# A nanobody against a terminase small subunit

Our target is the terminase small subunit from an Alphaproteobacteria bacterium, possibly just one domain of it. The site is a helical surface that mixes hydrophobic side chains with polar and charged ones.

The target sequence: MTDAAKNNQEIDQELDALATIIKRAERDLADDKMLTIGGLPERTQAVCAKVAEMPVEDGRQYTARLNALISELDTLGKNIASQQQDLLERLTKMDDENPAQNEPEQNGPGQT

Our starting nanobody: EVQLVESGGGLVQAGGSLRLSCVASGITGDMLAMAWYRQPPGNERDWVATILSWGTSYADSVKGRFTVSRDNAKNTLYLQMNSLEPEDTATYYCWDFQEDIWGQGTLVTVSS

Folding the sequences together gives this model.
Amino acid sequence: MTDAAKNNQEIDQELDALATIIKRAERDLADDKMLTIGGLPERTQAVCAKVAEMPVEDGRQYTARLNALISELDTLGKNIASQQQDLLERLTKMDDENPAQNEPEQNGPGQT
Amino acid sequence: EVQLVESGGGLVQAGGSLRLSCVASGITGDMLAMAWYRQPPGNERDWVATILSWGTSYADSVKGRFTVSRDNAKNTLYLQMNSLEPEDTATYYCWDFQEDIWGQGTLVTVSS
């Protein structure tokens, strides 16, 4: 197996793995599970660089898959950020509705 | 129709700096994934740098000397080139991953 054939196999495997992980994350987000994207941006950046280093004609075979991954990951990251902000707002609202009840008793009594 | 136009090339002495621009027209969304390539005289097109929504990558030959950036409000990709060497002489092209299109290029000549 040539070095070029091994490189293509590694890129194919990584692109498939990333696509699978992103699809699972999209399902989890639709089910309102709390998510992080972990190292997905870094892994996508790395495979994009590996494709970019290839001769242009060889790298072109991966362009559509990379574009799909990049777009989906950008959308996923934005949606996760929105989920986290909505949760924070709900928790802040719950705290406001259940304040500690301590009335000041600082009308001095006593004047006797 | 999306079009890319590079500018900012010219003649510069070794050790000098240039800033290249790539203006995109016809874009309906954010420029999520863009790259710079260069083609030295008589040679194949080589990758220089990639910018995604979350990060950048550089070829080893330009790390520490070149910086890619973008201004989404202006649909413009930039390449700041410092410490230029005669080996950096090339026509520089920008590339849009989403549309799989190239600009016409801008020539950079670095004299010793």

Residues are numbered sequentially along each chain, with no antibody scheme. Every structure and outcome here is a computer prediction, not a measurement.

At the start, the binder's CDR2 sits against the target's P41, T44, Q45, C48, I70 and L73. CDR1 reaches D74, CDR3 meets C48 and N67, and the framework covers A49, A52, E53 and V56. Each round makes a substitution in the best design so far.

## Round 1: W54M

The binder's W54, in CDR2, rests against the target's P41, T44, I70 and L73, and hydrogen-bonds to Q45 and the P41 backbone. With methionine here, the modelled interaction gets much weaker. No reliable pose emerges, but a thin, flexible chain probably cannot cover the same surface as a broad indole ring. We keep tryptophan.

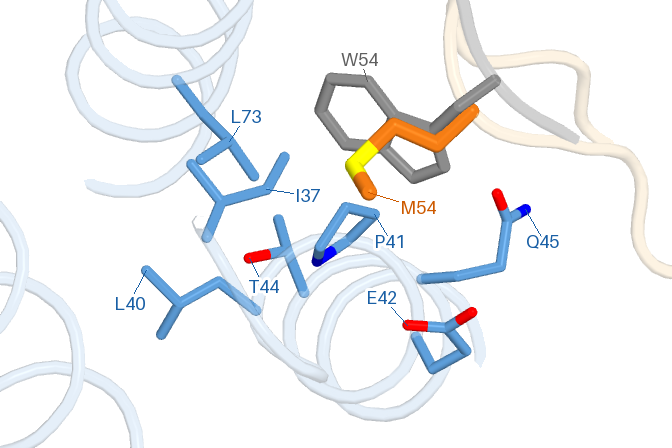
W54M laid onto the earlier pose near target P41, T44, Q45 and L73, with the old side chain gray, the new one orange and target residues blue. In every panel, a dashed line is a polar contact in that particular model; a bond that most other predictions lack is treated as absent in the text.

## Round 2: A33V

In CDR1, the binder's A33 just grazes the target's I70. Valine is predicted to destabilize the complex greatly, leaving the binding geometry uncertain. There may be no room for a branched side chain, so alanine stays.

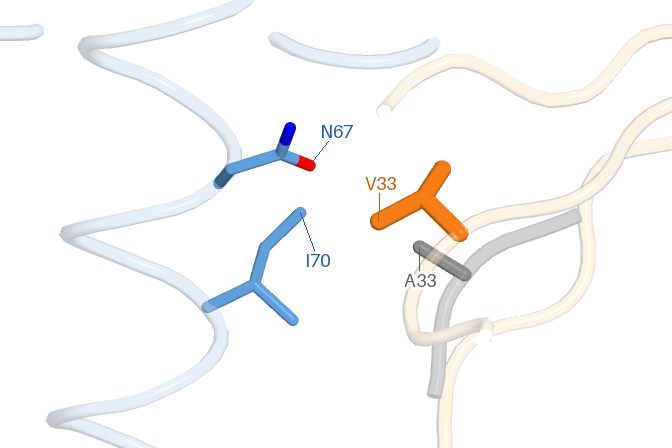
A33V beside target N67 and I70.

## Round 3: W54F

Now phenylalanine replaces the binder's W54, which lies across the target's patch from P41 to L73. The modelled interaction gets weaker, and we retain tryptophan.

The new ring still touches target P41, T44, Q45, I70 and L73, but this position's hydrogen bonds are gone. The backbones of binder T56 and F97 gain bonds to target Q45 and N67, respectively, apparently without making up the loss.

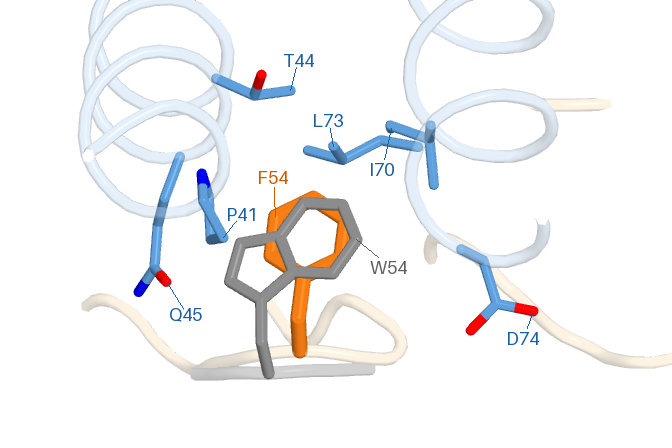
W54F among target P41, T44, Q45, I70 and L73.

## Round 4: A33G

Glycine removes the methyl group with which the binder's A33 brushes target I70. The result is a far weaker modelled interaction, with no dependable pose. So light a contact hardly explains this. Since valine also does poorly, alanine may be the size that supports the loop without crowding it, and it remains.

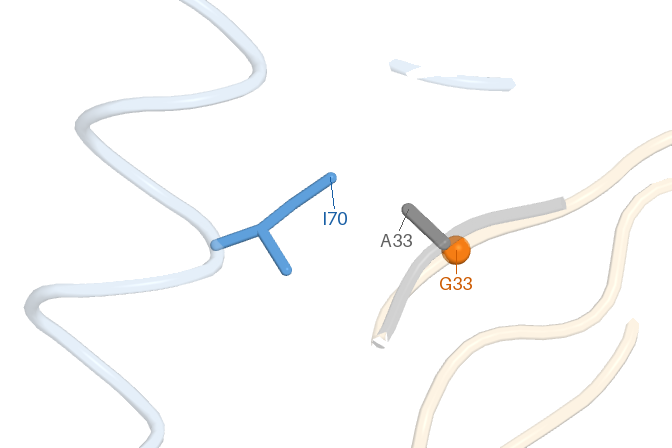
A33G next to target I70.

## Round 5: L32Y

Next door in CDR1, the binder's L32 leans on the target's D74. Tyrosine is predicted to destabilize the complex severely. The model cannot place this variant with confidence, though a rigid ring may be too bulky here. We stay with leucine.

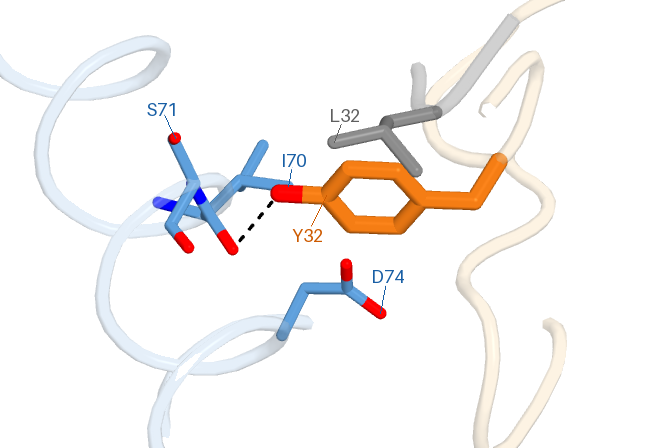
L32Y near target I70, S71 and D74.

## Round 6: L32R

This time arginine takes over from the binder's L32, against the target's acidic D74. The modelled interaction weakens, so leucine remains.

Arginine touches target S71 and D74 and hydrogen-bonds to S71, while the binder's F97 backbone gains a bond to target N67. No salt bridge to D74 appears. The position may value leucine's compact, nonpolar shape above added polar contacts.

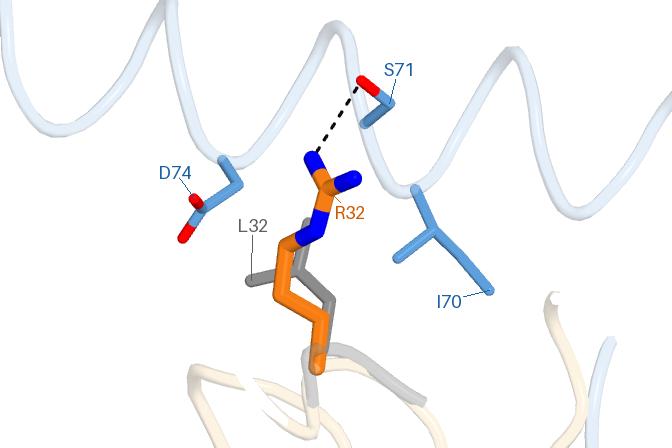
L32R with target I70, S71 and D74.

## Round 7: D100Y

The binder's D100, in CDR3, makes only glancing contact with the target's R60. Changing it to tyrosine makes the modelled interaction much weaker and the pose unreliable. Losing a negative charge near that arginine is a plausible cause, as is the added bulk. We keep aspartate.

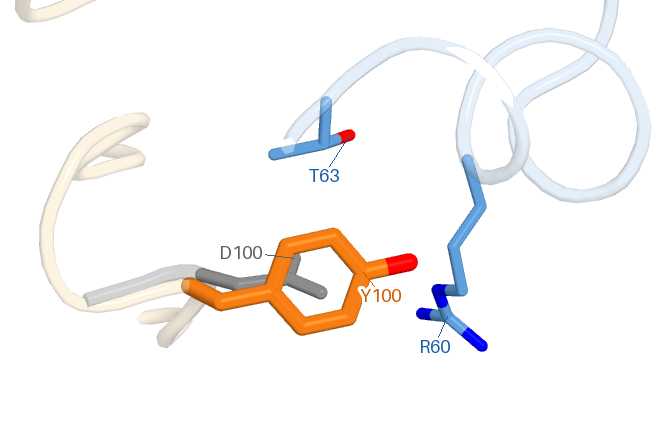
D100Y laid onto the earlier pose near target R60 and T63.

## Round 8: L52W

Back in CDR2, the binder's L52 nestles against the target's Q45, C48 and I70. A large destabilization is predicted for tryptophan, with no convincing pose. The bigger ring probably overfills the space between these residues, and leucine stays.

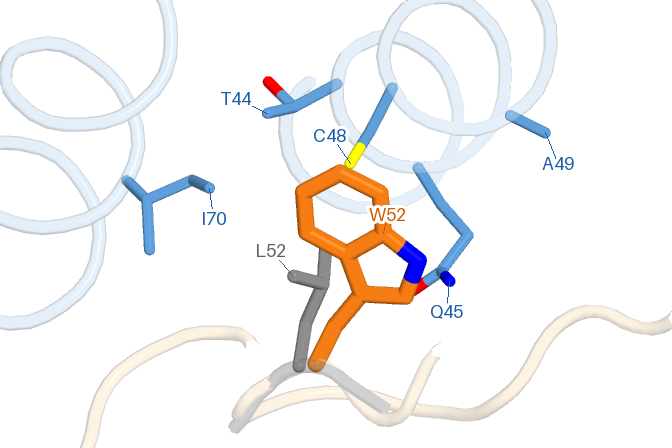
L52W laid onto the earlier pose near target Q45, C48 and I70.

## Round 9: L52P

Here proline replaces that same binder leucine beside target Q45, C48 and I70. The modelled interaction gets far weaker, and the docking is unresolved. Proline has less reach and constrains the backbone, so it may both leave a gap and distort CDR2. We discard it.

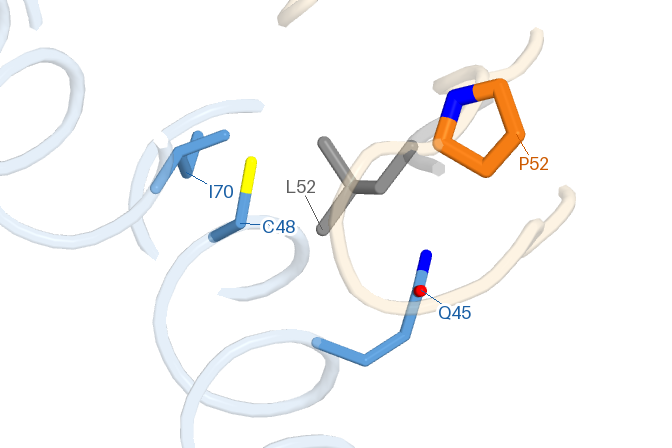
L52P laid onto the earlier pose beside target Q45, C48 and I70.

## Round 10: F97L

The binder's F97, in CDR3, presses on the target's C48. Leucine is predicted to stabilize the complex greatly, and this becomes the best design so far.

The C48 contact goes, and the L97 backbone hydrogen-bonds to target N67. Elsewhere, binder D30 forms a salt bridge with target K78, while also approaching the like-charged D74. The N67 bond appeared in rounds 3 and 6 too, so it is unlikely to be the whole explanation. Perhaps removing the ring lets the binder settle more comfortably.

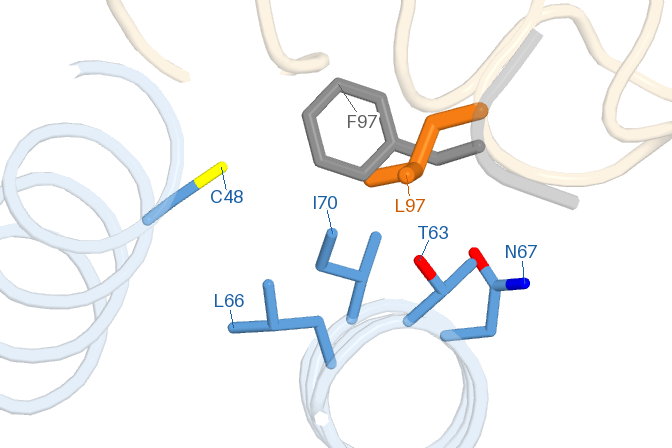
F97L among target C48, T63, L66, N67 and I70.

## Round 11: W54Y

With L97 carried forward, tyrosine replaces the binder's W54, which hydrogen-bonds to target P41 and Q45 and covers their hydrophobic neighbours. The modelled interaction gets much weaker, and no trustworthy pose is found. Tyrosine can donate a hydrogen bond, but from a different position on a smaller ring. Tryptophan's particular geometry seems to matter, and we keep it.

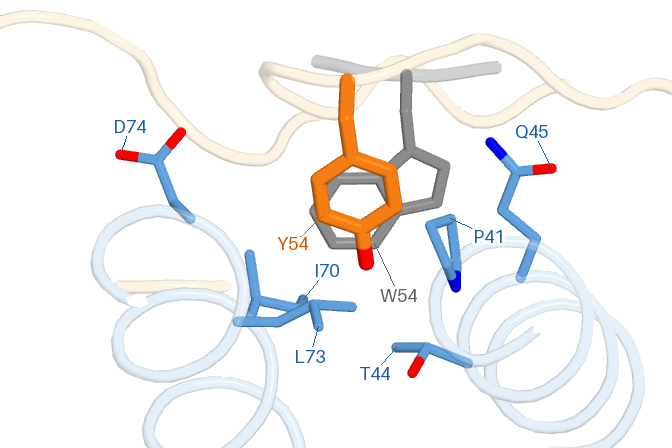
W54Y among target P41, T44, Q45, I70 and L73.

## Round 12: T50S

In CDR2, the binder's T50 lightly brushes the target's Q45, C48 and A52. Serine, just a methyl group smaller, is predicted to destabilize the complex sharply. The pose is uncertain, and those faint contacts do not account for the effect. Threonine stays.

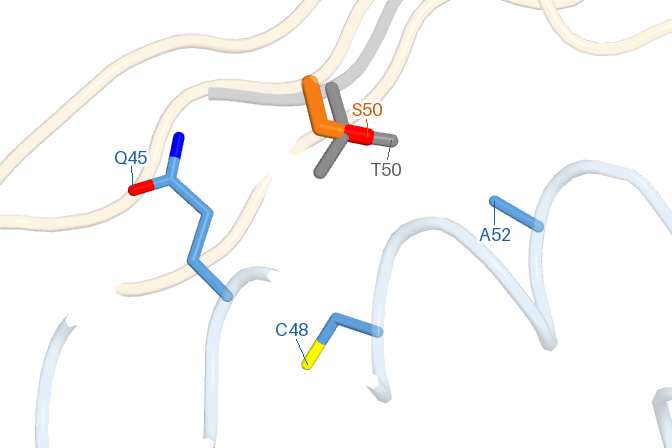
T50S near target Q45, C48 and A52.

## Round 13: L32K

In the best design so far, the binder's L32 touches both I70 and D74 on the target. With lysine, we get a far weaker modelled interaction and no settled pose. As with arginine, a positive charge near D74 seems not to repay the loss of leucine's packing, so we leave leucine in place.

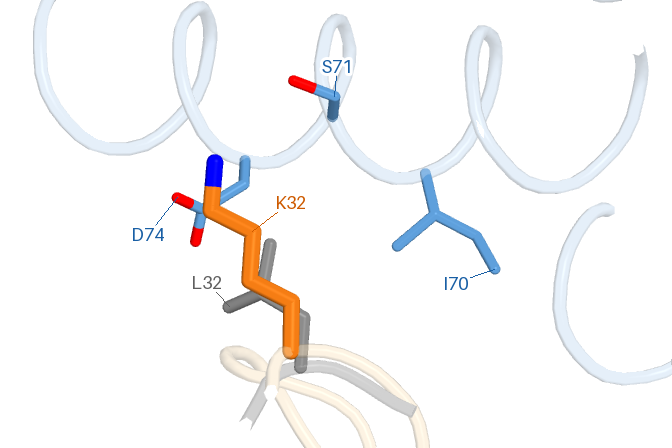
L32K beside target I70, S71 and D74.

## Round 14: L52R

The binder's L52, now resting on target Q45 and I70, becomes arginine. This is predicted to destabilize the complex heavily, and the model offers no firm placement. Taken with tryptophan and proline, the result suggests a snug space suited to a medium-sized nonpolar side chain. Leucine is retained.

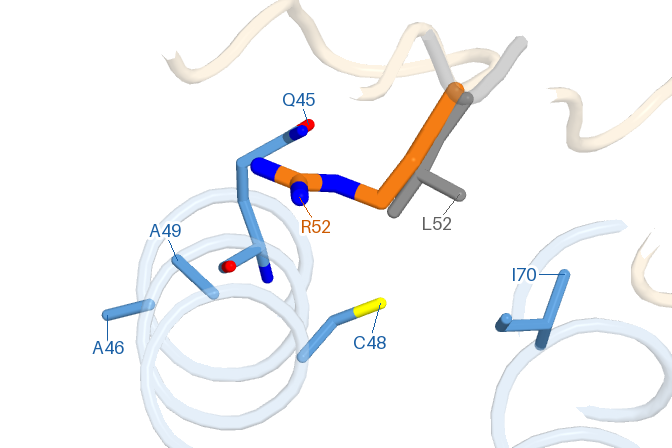
L52R laid onto the earlier pose near target Q45, C48, A49 and I70.

## Round 15: L32N

Asparagine replaces the binder's L32 against target I70 and D74, giving a similar size with polar chemistry. The modelled interaction gets much weaker, without a credible pose. Size alone therefore seems insufficient, and leucine's hydrophobic surface probably counts as well. We keep it.

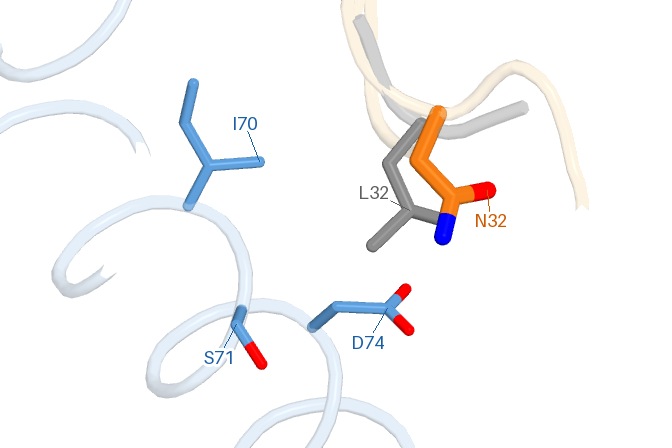
L32N beside target I70, S71 and D74.

## Round 16: L97Q

The binder's L97, whose backbone hydrogen-bonds to target N67, becomes glutamine. The modelled interaction gets stronger, and we carry this substitution forward.

Q97 keeps the backbone bond and adds a side-chain bond to N67. Binder L32 also gains contact with target S71, while binder Q98 loses a hydrogen bond to that serine. A flexible amide paired with the target's asparagine plausibly explains the gain.

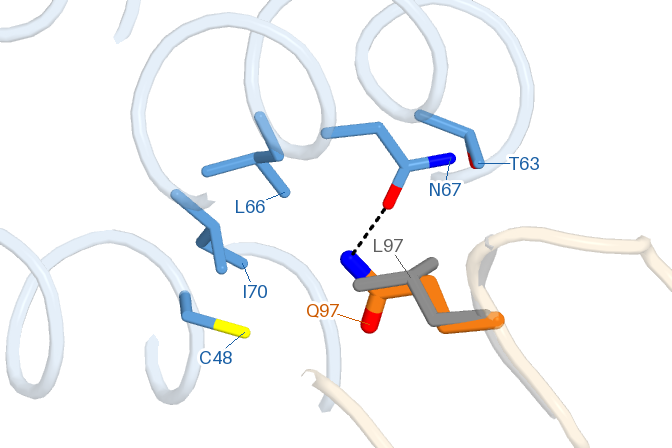
L97Q among target C48, T63, L66, N67 and I70.

## What this target wants from a binder

The best design overall differs from the start only by F97Q, reached by way of leucine. It has a confidently modelled interface and a much stronger predicted interaction.

Its sequence: EVQLVESGGGLVQAGGSLRLSCVASGITGDMLAMAWYRQPPGNERDWVATILSWGTSYADSVKGRFTVSRDNAKNTLYLQMNSLEPEDTATYYCWDQQEDIWGQGTLVTVSS

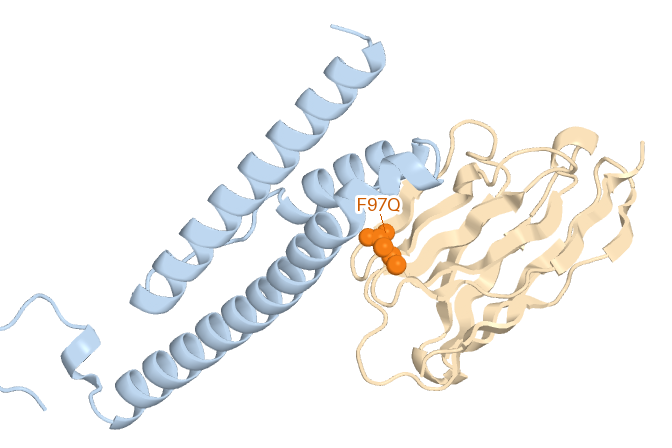
The whole final complex, with the target pale blue, the binder pale orange and the side chain that differs from the start as orange spheres.

The predictions favor tryptophan at binder position 54, covering target P41, T44, I70 and L73 while hydrogen-bonding to P41 and Q45. They favor leucines at binder positions 32 and 52, both against target I70. At binder position 97, they prefer glutamine, bonded to target N67, over leucine and especially phenylalanine.

Around this core, binder D100 and D30 form salt bridges with target R60 and K78, respectively. Binder S57 bonds to target Q45, W95 rests on T63, Y37 on V56, and W47 on A49, A52 and E53. Of these supporting positions, only 100 is tested here.

The predictions argue against smaller substitutes for the binder's W54, bulky or polar replacements for its two leucines, proline at 52 and tyrosine at 100. They also favor leaving its A33 and T50 alone, since even a methyl group's difference at these lightly touching positions greatly weakens the modelled interaction.